Side-chain changes in a minibinder against a DUF86 domain-containing protein

The target is a DUF86 domain-containing protein from Methanosarcinales.

Target sequence: MTQKDRYLSKFERFIREEEFILTHRIEDEVTERALLYALEVAIEISMDIIAMKIRDMGLKVEDDATNIERITREGILSTSEADFLRQMNGVRNFIVHRYNHLDMDIINEALSRIDELKGIIVKIAEY

Starting binder sequence: MTLKEALKKAYEELKELMEEVGLEEELNKIPDPNDPNFKYGSIELYVKYLEYLRRYRRLRRLRRQ

Structure prediction before any mutation:
């Protein structure tokens, strides 16, 4: 069993959530709740994949923000890719905390960029 | 399950599905892990198989309605 084998179930779940995001739009409270959940899960999977890569490289796994910084310092990502990951992690934290004033422009922007997130986590897992 | 095993399993399911919906010509464009010329699988290829499975399962579902 190789290190790459451990990522497969993460991608199975990610692609399921991504397909939901790509085939629906926010039209009412039901679709809003569903898309917020799908986005939250997809981003959480992404942070898990980063943490798994940190561990596979023999580095200490920390919180999500620190893990993003470490993977960036290893030269795996460009600065713009790292900034994007930080933005997506911020969106996940925004959703989780639920201070009753979700900025739907931020949510819709994140939803529109889910395929870009997929590309980055594939690149991380392949490294 | 290993990446090699996962690729073969996903491809077999994809082949069956695409043949069912009449997309054999499109299937021929997708790398086959049982092809003697197949080199090494990748997570990128596995993700491609998963995307195709989702797409063509949806197509089959729509046609059955």
């Amino acid at each position: 069993m190789t290190q790459k084998d451990r990522y497969l179930s993460k991608f199975e779940r990610f692609i399921r959530e991504e397909e939901f995001i790509l085939t629906h739009r926010i039209e009412d409270e039901v679709t809003e709740r569903a898309l917020l959940y799908a986005l939250e899960v997809a981003i959480e999977i992404s942070m898990d994949i980063i943490a798994m890569k940190i561990r596979d490289m023999g580095l200490k796994v920390e919180d999500d923000a620190t893990n993003i910084e470490r993977i960036t310092r290893e030269g795996i990502l460009s600065t713009s890719e790292a900034d994007f990951l930080r933005q997506m992690n911020g969106v996940r934290n925004f959703i989780v905390h639920r201070y009753n004033h979700l900025d739907m422009d931020i949510i819709n922007e994140a939803l529109s960029r889910i395929d870009e997130l997929k590309g980055i986590i594939v690149k991380i897992a392949e490294y | 399950m290993t990446l090699k095993e996962a690729l073969k399993k996903a491809y077999e399911e994809l082949k069956e599905l695409m043949e069912e919906v009449g997309l054999e010509e499109e299937l021929n464009k997708i790398p086959d892990p049982n092809d003697p010329n197949f080199k090494y699988g990748s997570i990128e290829l596995y993700v491609k198989y998963l995307e195709y499975l989702r797409r063509y399962r949806r197509l089959r579902r729509l046609r059955r309605q």

All structures and binding outcomes described here are computer predictions, not measurements.

Round 1. The first change is E51W, in helix 3 of the binder, where Glu51 lies against target Ile15 and forms a salt bridge with Lys118, close to the like charges of Glu18 and Asp115. The variant ranks lower than the starting design, which remains the baseline. Trp51 trades these contacts for packing against target Glu19 and Leu22, suggesting that the large ring does not fit where the glutamate sits.

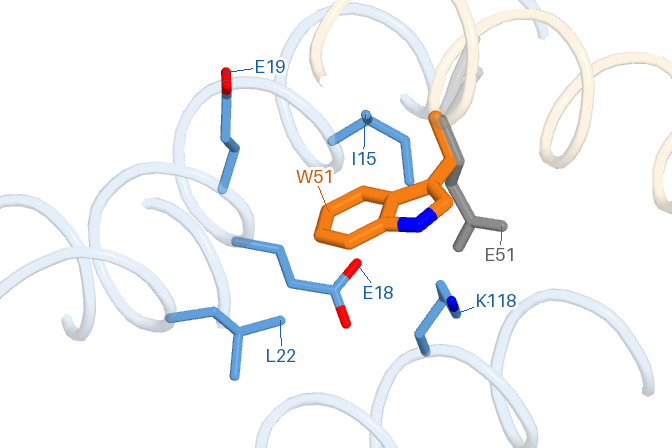
E51W with target Ile15, Glu18, Glu19, Leu22 and Lys118, showing the old side chain in gray, the new one in orange and target residues in blue. The close-ups each come from a single predicted structure, whose polar contacts are dashed; the text goes by what most predictions agree on, which may be fewer bonds.

Round 2. L53V shortens a helix 3 residue that has no steady contact with the target. The calculation favors it, and it becomes the baseline. Val53 also stays off the target, but binder Val47 now reaches target Lys118, while binder Tyr46 loses its packing and hydrogen bond with target Glu12. The effect is probably indirect, perhaps a shift in how the helix sits.

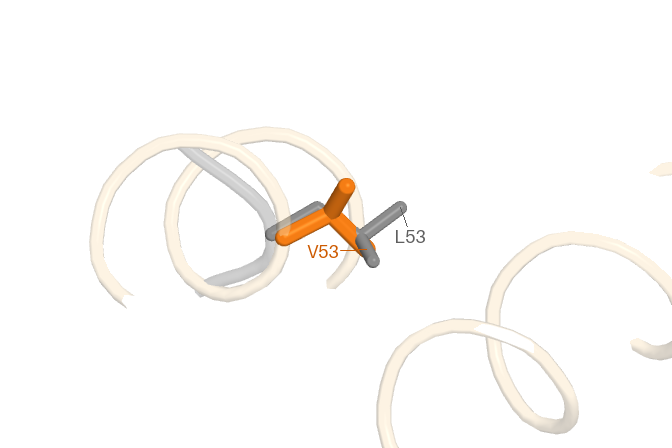
L53V, with no target residue close enough to be drawn.

Round 3. E51W is tried again, now alongside Val53, with binder Glu51 still touching target Ile15 and paired with Lys118. It ranks lower and is dropped. This time Trp51 packs against target Ile15, Glu18 and Leu22 and donates a hydrogen bond to Glu18. These contacts apparently do not make up for the cost of accommodating so bulky a side chain.

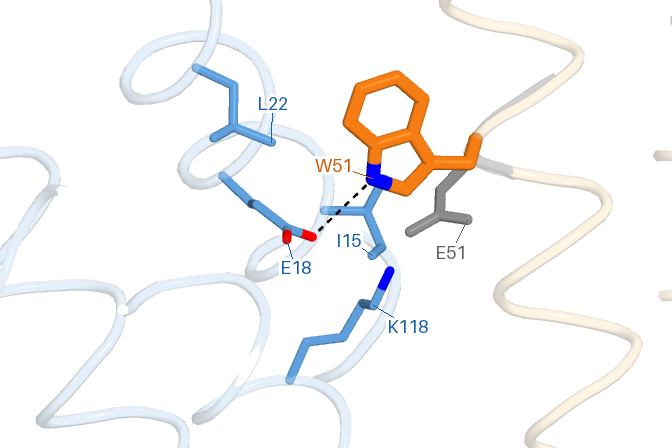
E51W with target Ile15, Glu18, Leu22 and Lys118.

Round 4. R54F replaces a helix 3 arginine that lies across target Ile15, Arg16 and Glu19, forming a salt bridge with Glu19 but bringing its charge close to that of Arg16. The design ranks higher, and the change is carried forward. Phe54 covers the same residues without a charge. The ring likely suits Ile15 and the aliphatic parts of its neighbors, and together with relief from repulsion this seems to outweigh the lost salt bridge.

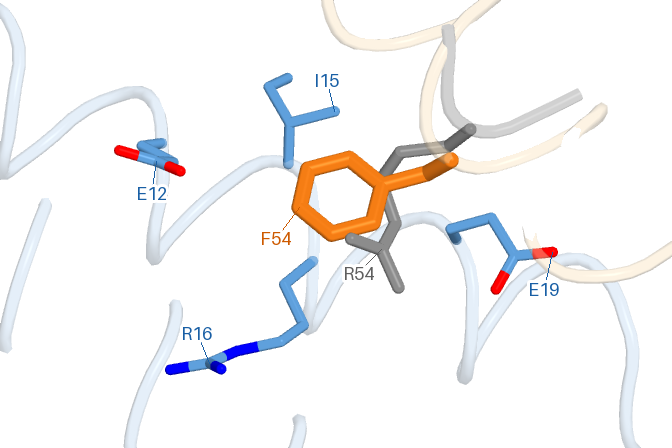
R54F with target Glu12, Ile15, Arg16 and Glu19.

Round 5. In helix 1, L3K alters a leucine linked to target Asp5 by a backbone hydrogen bond. The calculation strongly disfavors it. Lys3 packs against Asp5 and forms a salt bridge in place of that bond, while binder Ile43 leaves target Lys4 and binder Glu44 comes near the like charge of target Glu126. A hydrophobic side chain may be needed to seat this end of the binder.

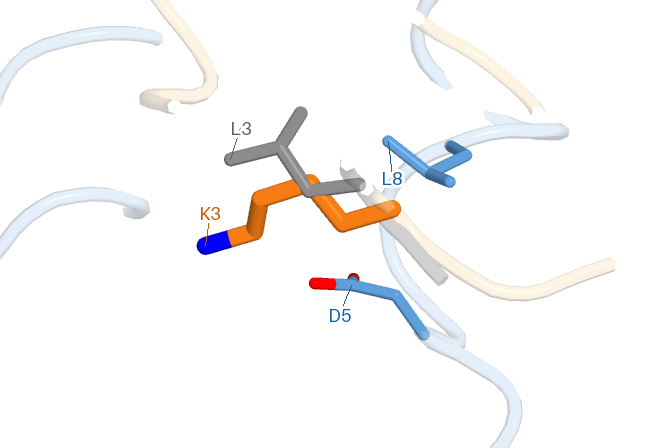
L3K with target Asp5 and Leu8.

Round 6. E51A trims the binder glutamate that touches target Ile15 and pairs with Lys118 near Glu18 and Asp115. The ranking is essentially unchanged, so Glu51 stays. Ala51 only grazes Ile15. The lost attraction and repulsion may cancel, which points to bulk, more than the missing salt bridge, as the problem with tryptophan.

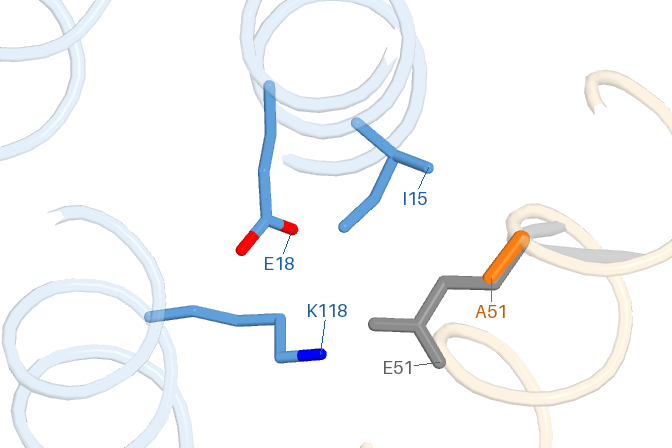
E51A with target Ile15, Glu18 and Lys118.

Round 7. L7F enlarges a helix 1 residue with no lasting target contact. This variant ranks higher and becomes the baseline. Phe7 makes no steady contact either, but in the binder loop before helix 3, Gly41 gains a backbone hydrogen bond to target Lys4 and Ser42 a hydrogen bond to target Glu126. Binder Glu44 also ends up near the like charge of Glu126. The ring may adjust the binder's internal packing and so present the loop better.

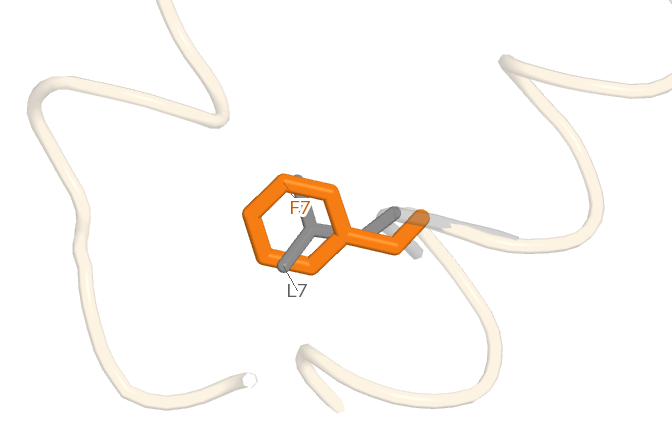
L7F, with no target residue near enough to be shown.

Round 8. Y46P puts proline in helix 3, where Tyr46 rests against target Leu8. The design ranks far lower, and the calculation finds no reliable placement for it on the target. Proline lacks the amide hydrogen used in helical bonding and probably distorts the helix, although this cannot be separated from the loss of the tyrosine ring.

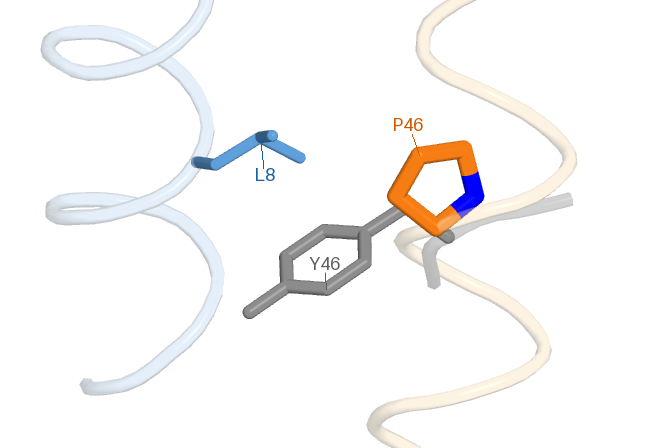
Y46P with target Leu8.

Round 9. L3Q returns to binder Leu3, which in the current baseline packs against target Lys4 and Leu8 in addition to its backbone bond with Asp5. The change is strongly disfavored. Gln3 keeps the Asp5 bond and the Leu8 contact but leaves Lys4. Binder Ser42, Glu44 and Val47 also lose contacts with target Glu126, Val122 and Lys118, respectively. Since glutamine is close to leucine in size, its polarity is the likely cause.

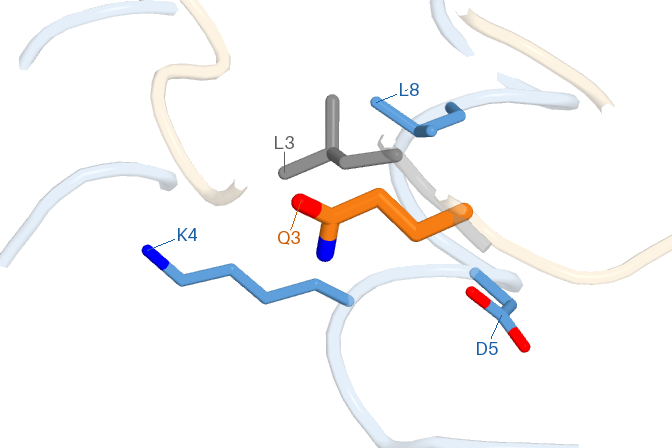
L3Q with target Lys4, Asp5 and Leu8.

Round 10. L3G removes the same binder side chain from its place against target Lys4 and Leu8. The result ranks far below the baseline. Gly3 retains only the backbone bond to Asp5. Although binder Phe7 now reaches target Leu8, binder Ser42, Val47 and Phe54 lose contacts with target Glu126, Lys118 and Glu12, respectively. Taken together, lysine, glutamine and glycine suggest that leucine's nonpolar bulk helps align the wider interface.

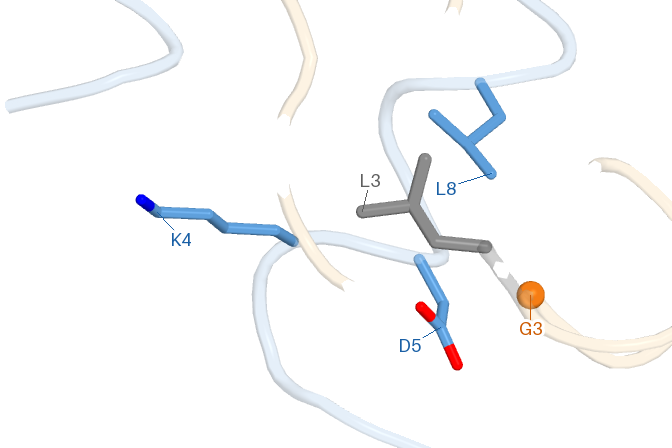
L3G with target Lys4, Asp5 and Leu8.

Round 11. V47Y changes a helix 3 valine nestled among target Phe11, Ile15, Lys118 and Val122. The calculation disfavors it. Tyr47 leaves Val122 and extends to target Phe14 and Glu18, hydrogen bonding with the latter. Binder Thr2, Ala6 and Tyr46 gain contacts, but binder Leu50 loses target Phe11 and binder Phe54 loses target Glu12. The larger side chain probably displaces the helix from a hydrophobic patch that valine already fits.

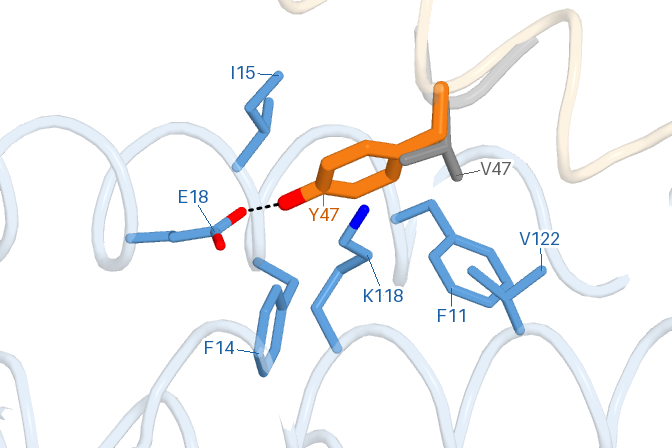
V47Y with target Phe11, Phe14, Ile15, Glu18, Lys118 and Val122.

Round 12. S42R replaces the binder loop serine that hydrogen bonds to target Glu126. It ranks lower, and Ser42 is kept. Despite its opposite charge, Arg42 only brushes Glu126. The short hydroxyl appears well placed for this partner, whereas a long, flexible arginine may overshoot it.

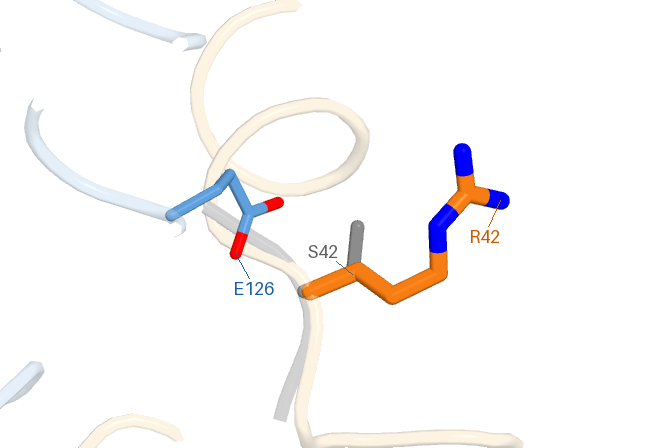
S42R with target Glu126.

Round 13. R55H alters a helix 3 arginine in marginal contact with target Glu19. The variant ranks about level with the baseline and is not adopted. His55 has no steady target contact, binder Phe54 loses target Glu12, and binder Arg58 loses its salt bridge to target Glu19. Position 55 appears peripheral, though the contacts do not explain why these other losses cost so little.

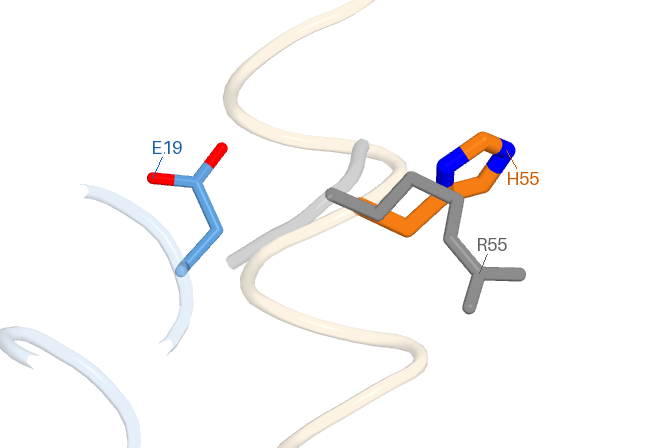
R55H with target Glu19.

Round 14. I43E changes a residue early in helix 3 that packs against target Lys4, Phe11, Ala125 and Glu126 and makes a backbone hydrogen bond to Glu126. It is strongly disfavored, and no dependable bound arrangement emerges. Glutamate would put a negative charge in a largely nonpolar site beside an acidic residue, so both desolvation and repulsion are likely penalties.

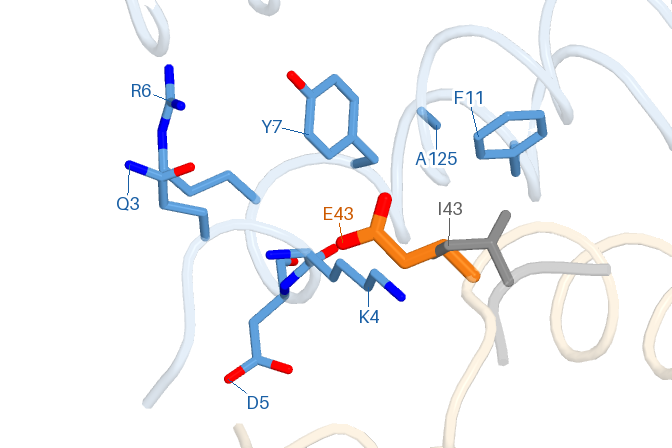
I43E laid onto the baseline pose, with target residues including Lys4, Tyr7, Phe11 and Ala125.

Round 15. R58M replaces an arginine farther along helix 3 that forms a salt bridge with target Glu19 and packs against Thr23. The design ranks lower. Met58 makes only a glancing contact with Thr23 and cannot pair with Glu19. Because the salt bridge disappears without clear cost in round 13, the penalty may reflect losing charge and packing together.

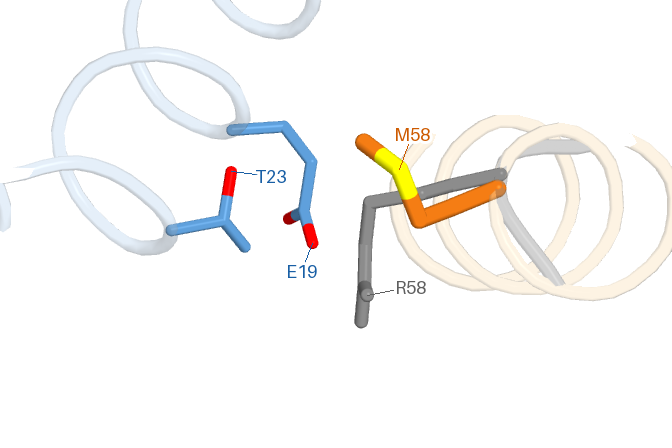
R58M with target Glu19 and Thr23.

Round 16. L50P substitutes the helix 3 leucine that lies against target Phe11, Glu12 and Ile15. The variant ranks far lower and cannot be placed on the target with confidence. Proline probably both bends the main binding helix and removes a central hydrophobic contact.

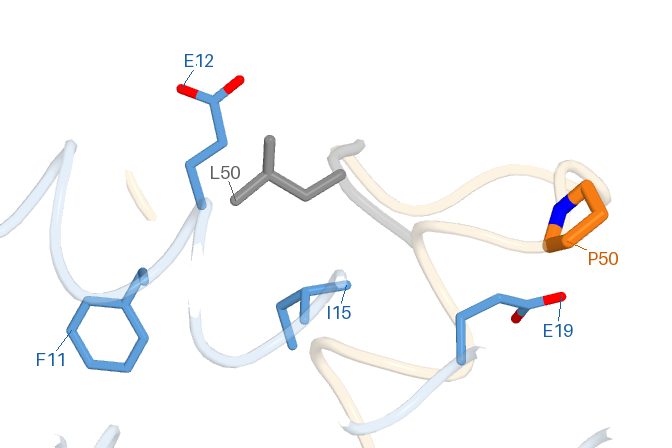
L50P laid onto the baseline pose, with target Phe11, Glu12, Ile15 and Glu19.

The best design is the baseline set in round 7, carrying L7F/L53V/R54F. It ranks far higher than the starting design, and its interface is predicted with confidence. Of the changed residues, only Phe54 makes steady contact with the target.

Final binder sequence: MTLKEAFKKAYEELKELMEEVGLEEELNKIPDPNDPNFKYGSIELYVKYLEYVFRYRRLRRLRRQ

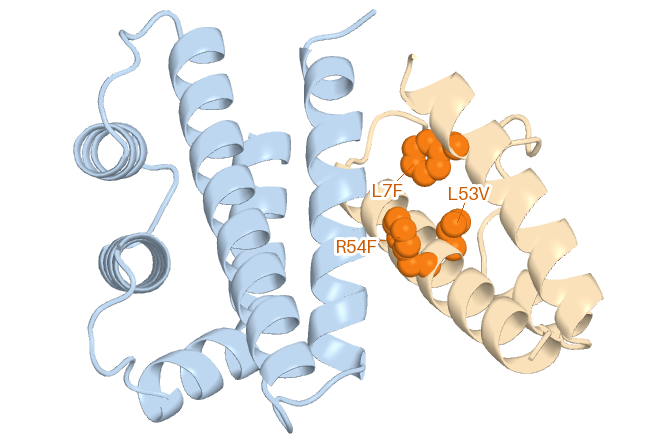
The final complex, with the target in pale blue, the binder in pale orange and the side chains that differ from the start as orange spheres.

The predictions favor a binder that lays an unbroken helix along the target's hydrophobic strip of Leu8, Phe11, Ile15, Val122 and Ala125. On the binder, this means nonpolar Ile43, compact Val47 and Leu50 around target Phe11, with Tyr46 against target Leu8. At position 54, beside target Ile15 and Arg16, an uncharged aromatic ring is preferred to arginine. Outside this helix, binder Leu3 is strongly favored over every replacement tried, and Phe7 and Val53 appear to help indirectly.

At the edges, the calculation favors the short binder Ser42 next to target Glu126 and binder Arg58 next to target Glu19 and Thr23. Binder position 51 tolerates alanine, and position 55 tolerates histidine. The predictions argue against proline in the binding helix, an acid at position 43, large aromatics at 47 or 51, and a charged, polar or absent side chain at 3. A new salt bridge or hydrogen bond does not by itself improve predicted binding, and the existing hydrophobic fit appears to matter more.